Reading a minibinder's interface with a molybdopterin synthase sulfur carrier subunit

The target is the molybdopterin synthase sulfur carrier subunit from Chloroflexota: MSGYSVNHIKLLFFATIRDRIGMKSLELDVPSDMTVKKLKEKLAEEYPGLKDSMKSVLIAVNHEYAFDEAILPGDAEIALFPPVSGG

The starting design is a 91-residue minibinder: MSLREARRIVKRIVRENPSEGRYFLVAAVVNYERARAAGGDNVRALAEAFVDEIRDDFGFSPDDDPYFVLIAALELHEALRANPNGYDLNQ

Folding the sequences together gives this model.
Amino acid sequence: MSGYSVNHIKLLFFATIRDRIGMKSLELDVPSDMTVKKLKEKLAEEYPGLKDSMKSVLIAVNHEYAFDEAILPGDAEIALFPPVSGG
Amino acid sequence: MSLREARRIVKRIVRENPSEGRYFLVAAVVNYERARAAGGDNVRALAEAFVDEIRDDFGFSPDDDPYFVLIAALELHEALRANPNGYDLNQ
């Protein structure tokens, strides 16, 4: 039953994302069909201070850049970075 | 600082922080590629913004040259992608 309907994931928060949420990491269980987009929506709901950040956040899953449509693999490690602009 | 020094710092970050260090490299590449796709060619300004953004996460000092740090990060990412099992982070 491990991984059947629930995946355990670990989020790593960097830079101003870390500052806004107030933590460096978070472990949680998500449905096995969770996507990057749904994860961002969940974080914006649970942590309102991140709502605007989730519109532009850089997401990497297991050291590879991930698009909104990507389904999170089992035991995924997900890094969240703010985007960088020159001004 | 020199590019050689920047390479050593970036390699140390990945060596000492195997997970977070690899994410640093991914963030460098993605931000660089996004800026290039948007028509930007001021690599120094991008590097300054990138290193300033993640300075506290990875301990960059004011003496570190962000341009060389960005270049070194892009190089190391490519080297690890090309040779993931054989690249020597201690060189």

The site centres on target strands presenting hydrophobic Leu12, Phe14, Leu58, Ala60, Ala79 and Phe81. Around them lie Arg18, His63, Tyr65, Glu77 and a tail carrying Val84. The binder covers this surface with its second and third helices.

All structures and binding effects here come from computation, with nothing measured at the bench. Each candidate is built from and compared with the reference, the best design so far, and its mutations are carried forward only if it becomes the new reference.

We begin with Asn31Phe, in helix 2. The asparagine rests against target Val84 and hydrogen-bonds to its backbone. The mutation is predicted to impair binding. Phenylalanine keeps the contact without the hydrogen bond, and its rigid ring may be too bulky beside the target's tail.

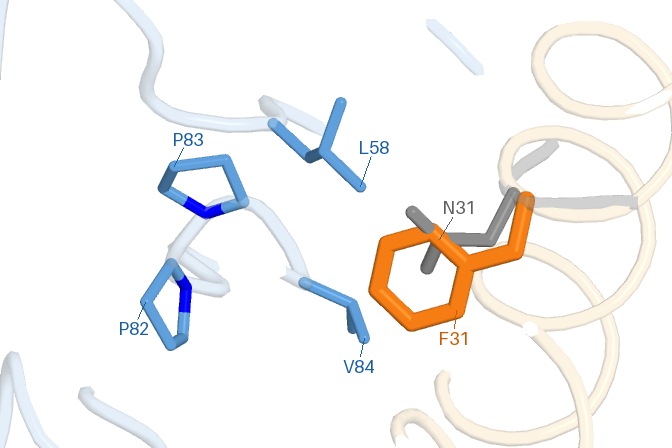
Asn31Phe beside target Leu58, Pro82, Pro83 and Val84, with the old side chain gray, the new one orange and target residues blue. Dashes in these pictures mark polar contacts in a single prediction; the text counts only contacts that most of the models share.

Glu53Ala shortens a helix 3 glutamate that touches target Ala15, Pro82 and Val84 and hydrogen-bonds to Thr16. This is expected to help, and the candidate becomes the reference. Alanine only grazes Ala15 and Val84, while binder Leu46 gains contact with target Ser85. Perhaps the glutamate's hydrogen bonds do not repay the cost of partly burying its charge.

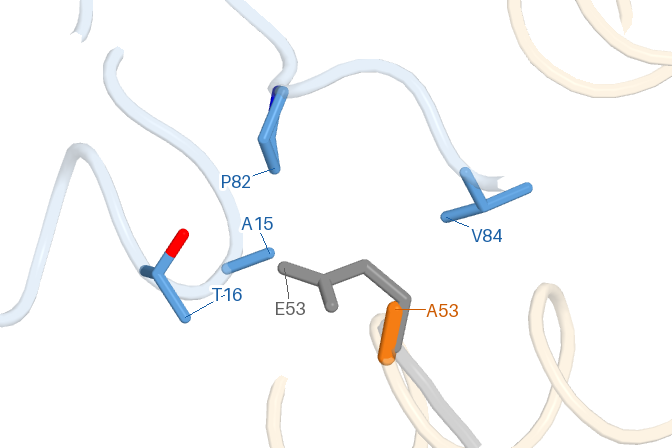
Glu53Ala with target Ala15, Thr16, Pro82 and Val84.

Next, Ser19Lys comes with Phe58Trp. Binder Ser19, in helix 2, hydrogen-bonds to target Glu77 and, through its backbone, to His63; binder Phe58, in helix 3, touches target Phe14. The pair is predicted to impair binding severely. Lysine retains only the backbone bond, and tryptophan still meets Phe14. Either larger side chain could fit poorly, and this candidate alone cannot separate them.

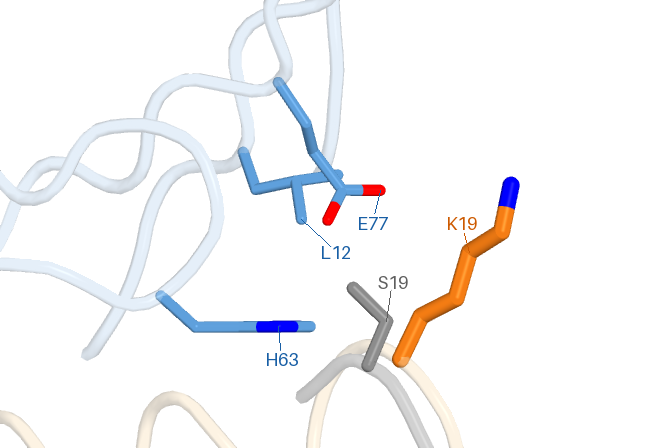
Ser19Lys with target Leu12, His63 and Glu77.

Asp57Val replaces a helix 3 aspartate that touches target Phe14, hydrogen-bonds to the Ala15 backbone and forms a salt bridge with Arg18. It is expected to hurt badly. Valine makes no lasting contact, and binder Ala45, Leu46 and Phe58 lose contacts too, although binder Arg81 gains a salt bridge to target Glu64. The carboxylate probably anchors helix 3 in a way a hydrocarbon cannot.

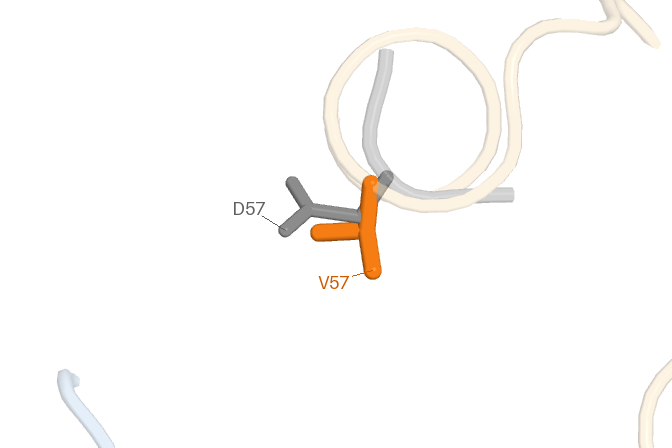
Asp57Val with the old binder laid onto the new pose and no target residue near enough to draw.

Val30Leu lengthens a helix 2 side chain lying against target Leu58 and Tyr65. The prediction is impaired binding. Leucine trades Leu58 for target Phe81, and binder Arg34 reaches target Pro83, but binder Leu46 and Phe50 lose contacts with the tail. The extra length may disturb how the tail settles.

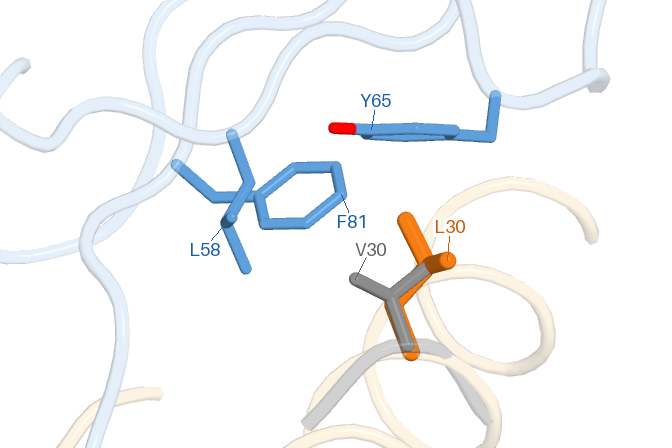
Val30Leu with target Leu58, Tyr65 and Phe81.

Another candidate combines Asn17Arg and Tyr23Phe. Binder Asn17 is a loop residue with no stable target contact. Tyr23, in helix 2, sits among target Leu12, Phe14, Ala60, His63, Glu77, Ala79 and Phe81, hydrogen-bonding to the Glu77 side chain and the His63 and Glu77 backbones. Together the mutations are predicted to improve binding, and both enter the reference. Phe23 gives up those hydrogen bonds but keeps the packing and adds target Asn62 and Ile78, while Arg17 finds no partner. This largely hydrophobic pocket may prefer a ring without a hydroxyl, though neither mutation is tested alone.

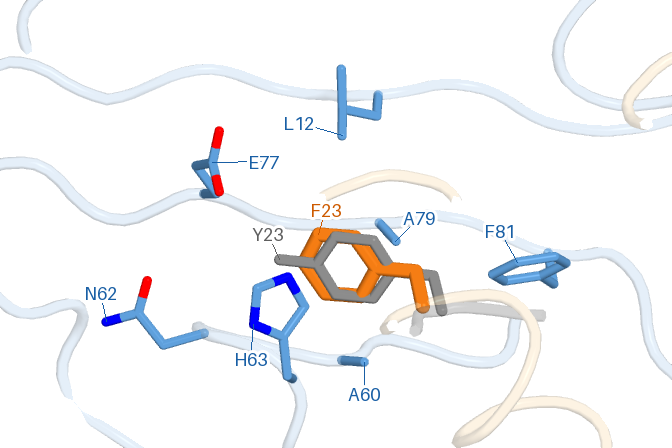
Tyr23Phe among target Leu12, Ala60, Asn62, His63, Glu77, Ala79 and Phe81.

Leu46His alters a helix 3 residue touching target Gly86. Predicted binding is essentially unchanged. Histidine meets target Val84 instead, and binder Arg36 gains a hydrogen bond to the target's Gly87 backbone. The tail may be flexible enough to accept either arrangement.

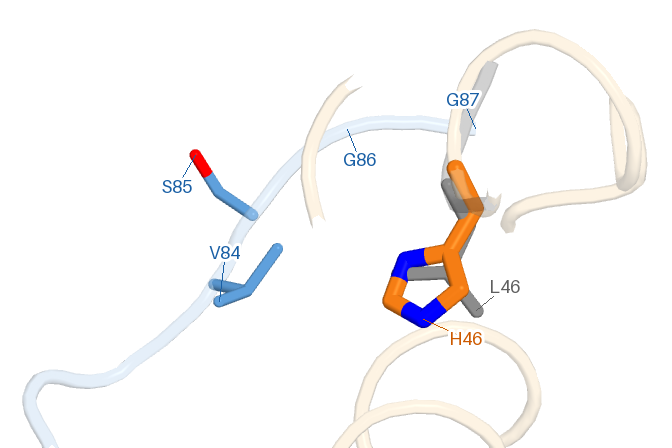
Leu46His with target Val84, Ser85, Gly86 and Gly87.

Leu46Phe puts a nonpolar ring in place of the same leucine beside target Gly86. It is expected neither to help nor to hurt. Phenylalanine also meets Val84, while helix 2 gains some contacts and loses others. This position seems to sit at a forgiving edge of the interface.

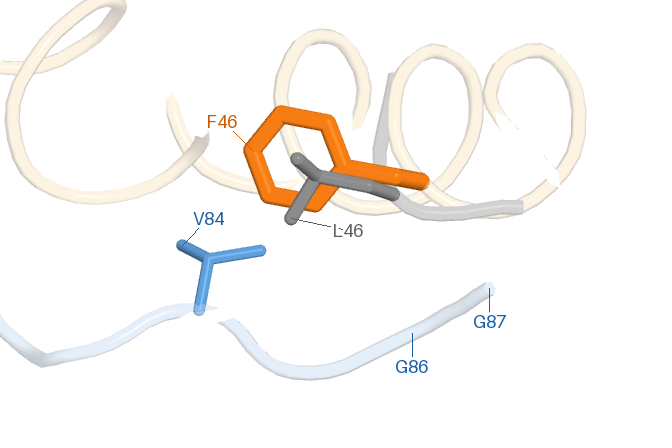
Leu46Phe with target Val84, Gly86 and Gly87.

Glu20Asp trims a helix 2 residue that leans on target Phe14. Little changes in predicted binding. Aspartate preserves both the charge and the contact, which likely makes the shorter reach unimportant.

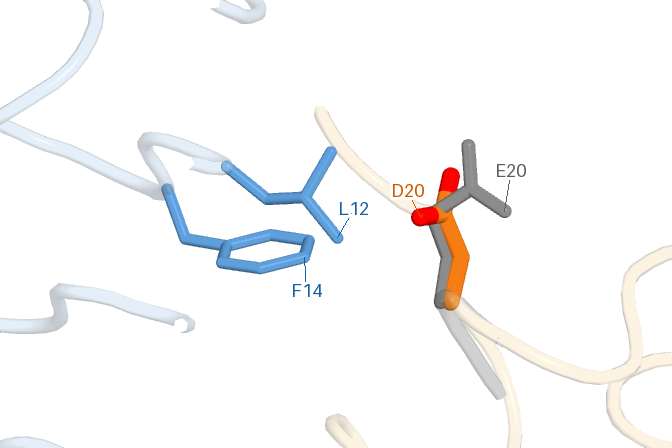
Glu20Asp with target Leu12 and Phe14.

Leu3Val and Val26Leu arrive together. Binder Leu3, in helix 1, has no persistent target contact, whereas Val26, in helix 2, touches target His63. The combination is expected to hurt. Val3 stays out of the interface and Leu26 adds target Glu64, but binder Phe23 loses target Asn62 and Phe81. Leucine might crowd the neighbouring ring, or valine might weaken helix 1; the contacts do not settle the cause.

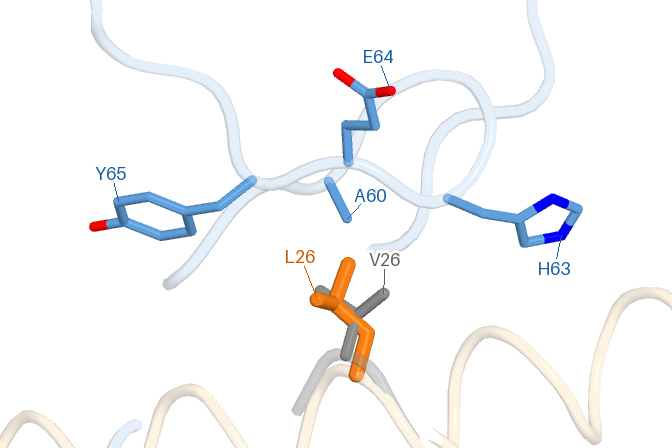
Val26Leu with target Ala60, His63, Glu64 and Tyr65.

Ile54Phe changes a helix 3 residue resting on target Phe81. It is predicted to improve binding and joins the reference. The new ring touches both Phe14 and Phe81 of the target. Contacts also shift elsewhere, but bridging these aromatic residues plausibly fills space that isoleucine leaves open.

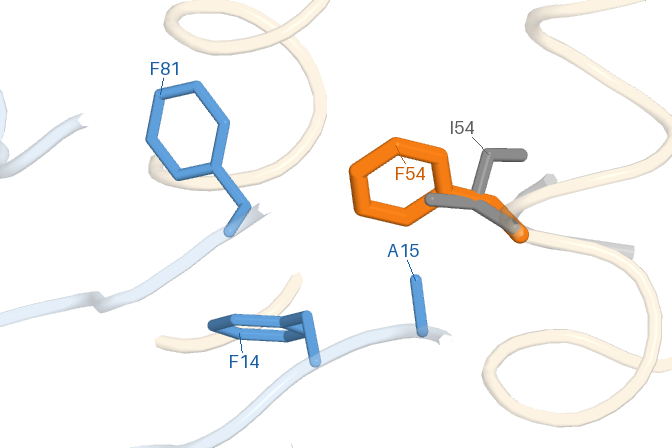
Ile54Phe with target Phe14, Ala15 and Phe81.

Phe54Trp enlarges that ring between target Phe14 and Phe81, while Asp56Gln replaces a helix 3 residue that just brushes target Arg18. Binding is predicted to stay about level. Tryptophan keeps both aromatic partners and glutamine hydrogen-bonds to Arg18, but binder Phe58 loses Phe14. The gain and loss may offset each other.

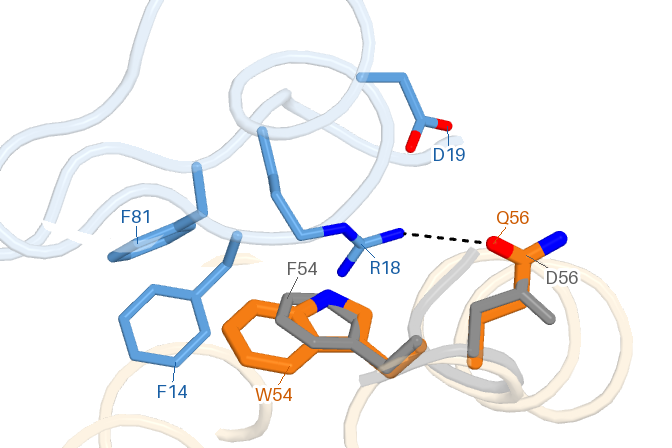
Phe54Trp and Asp56Gln with target Phe14, Arg18, Asp19 and Phe81.

Arg22Tyr and Asn31Ile both fall in helix 2. The arginine touches target His63; the asparagine now touches target Pro83 as well as Val84, with its hydrogen bond intact. No appreciable effect on binding is expected. Tyr22 keeps His63, and Ile31 lies against target Phe81 and Val84. Hydrophobic contact may substitute for the lost hydrogen bond, or that bond may matter little.

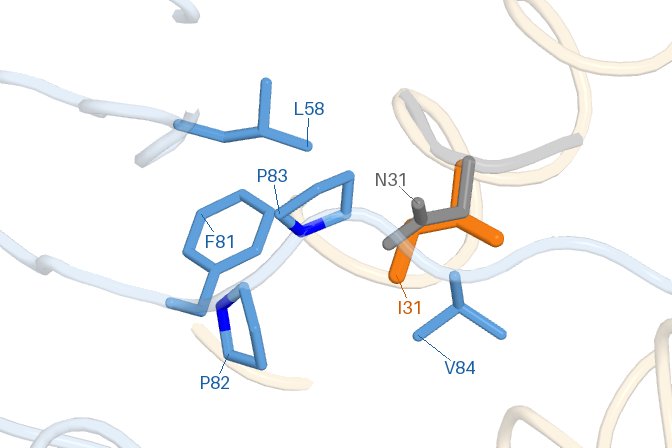
Asn31Ile with target Leu58, Phe81, Pro82, Pro83 and Val84.

Phe58Trp now appears alone, replacing the binder ring beside target Phe14. The mutation is predicted to be neutral. Tryptophan only skims Phe14, suggesting that close packing here is dispensable. This points to Ser19Lys as the likelier problem in the earlier pair, although the reference has changed since then.

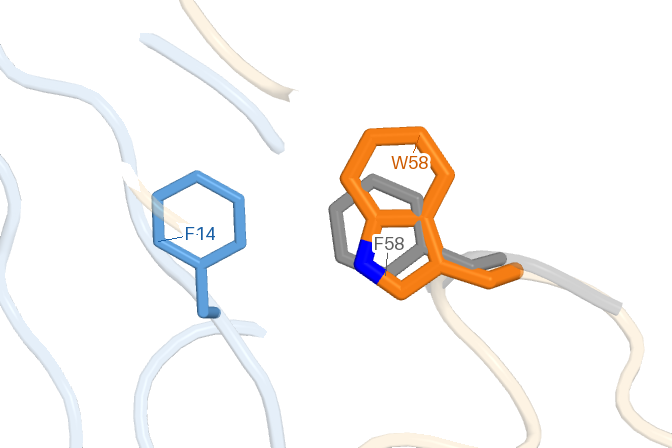
Phe58Trp with target Phe14.

Asn31Met is paired with Asp57Tyr. The asparagine engages target Pro83 and Val84, and the aspartate engages target Phe14, Ala15 and Arg18. This candidate is predicted to impair binding greatly. Met31 touches target Phe81 and Val84. Tyr57 lies against Phe14 and Arg18 and hydrogen-bonds to the target's Phe13 backbone, but the salt bridge and Ala15 bond disappear, and binder Phe54 and Phe58 lose aromatic contacts. Given the result for Asp57Val, the missing carboxylate is the main suspect.

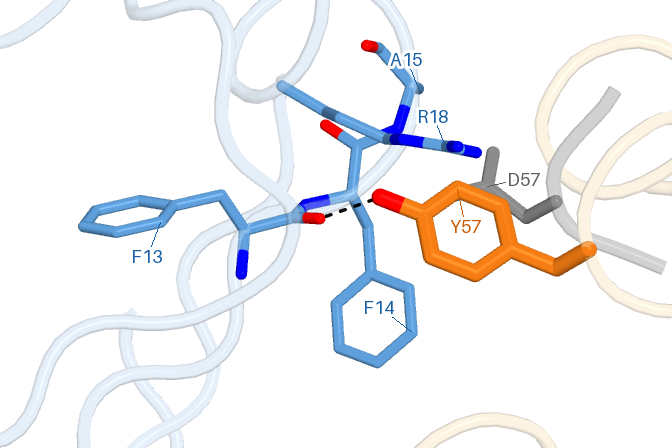
Asp57Tyr with target Phe13, Phe14, Ala15 and Arg18.

Arg22Thr puts a short, uncharged residue where arginine meets target His63. Predicted binding holds steady. Threonine still reaches His63, so neither length nor positive charge appears necessary here.

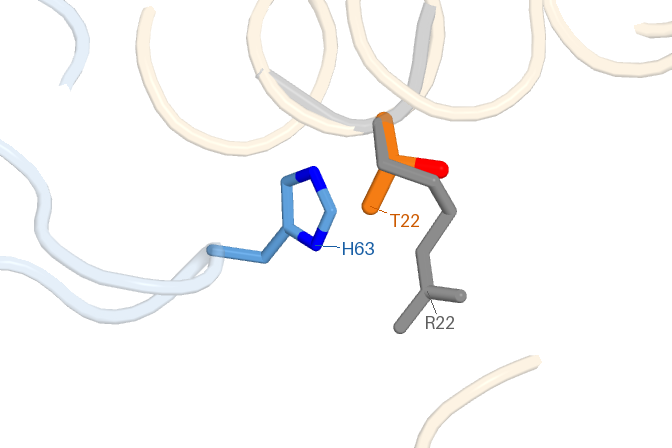
Arg22Thr with target His63.

Ser19Thr and Asn31Ala change the serine bonded to target His63 and Glu77 and the asparagine bonded to target Val84. The pair is expected to leave binding much as it is. Thr19 keeps the His63 bond and touches target Leu12 and Glu77 without hydrogen-bonding to the latter. Ala31 hardly reaches Val84, which binder Phe50 now contacts. Both side-chain hydrogen bonds seem replaceable, at least in this combination.

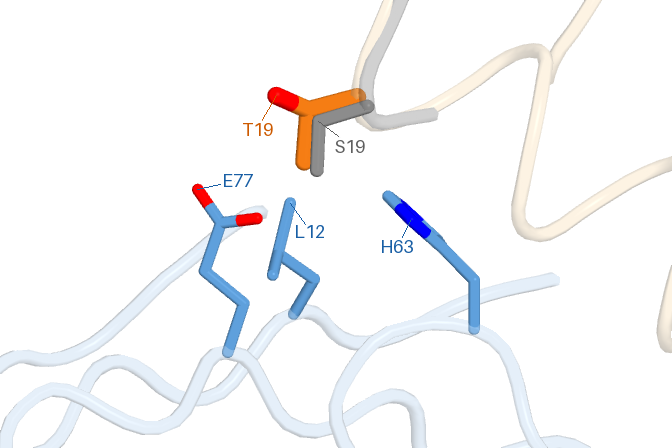
Ser19Thr with target Leu12, His63 and Glu77.

The best design overall carries Asn17Arg, Tyr23Phe, Glu53Ala and Ile54Phe. It is predicted to bind far better than the start, and its interface is modelled with confidence.

Its sequence is: MSLREARRIVKRIVRERPSEGRFFLVAAVVNYERARAAGGDNVRALAEAFVDAFRDDFGFSPDDDPYFVLIAALELHEALRANPNGYDLNQ

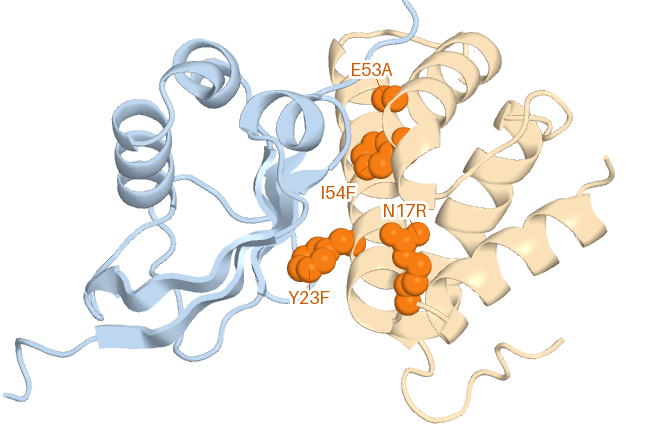
The final complex, with the target pale blue, the binder pale orange and side chains that differ from the start as orange spheres.

Against this target, the predictions favor an aromatic centre secured by a charged anchor. On the binder, that means phenylalanine at 23, supported only alongside Arg17, facing the target's strands, and an aromatic ring at 54 spanning target Phe14 and Phe81. Binder Asp57 supplies the anchor by engaging target Arg18 and the Ala15 backbone. Nearby binder positions appear to suit compact residues: alanine at 53, valine at 30 and, less certainly, valine at 26 and serine or threonine at 19.

Binder positions 20, 22, 46 and 58 tolerate the alternatives tried singly. The predictions argue against replacing Asp57 or placing glutamate at 53, leucine at 30, a bulky ring at 31 and, probably, lysine at 19.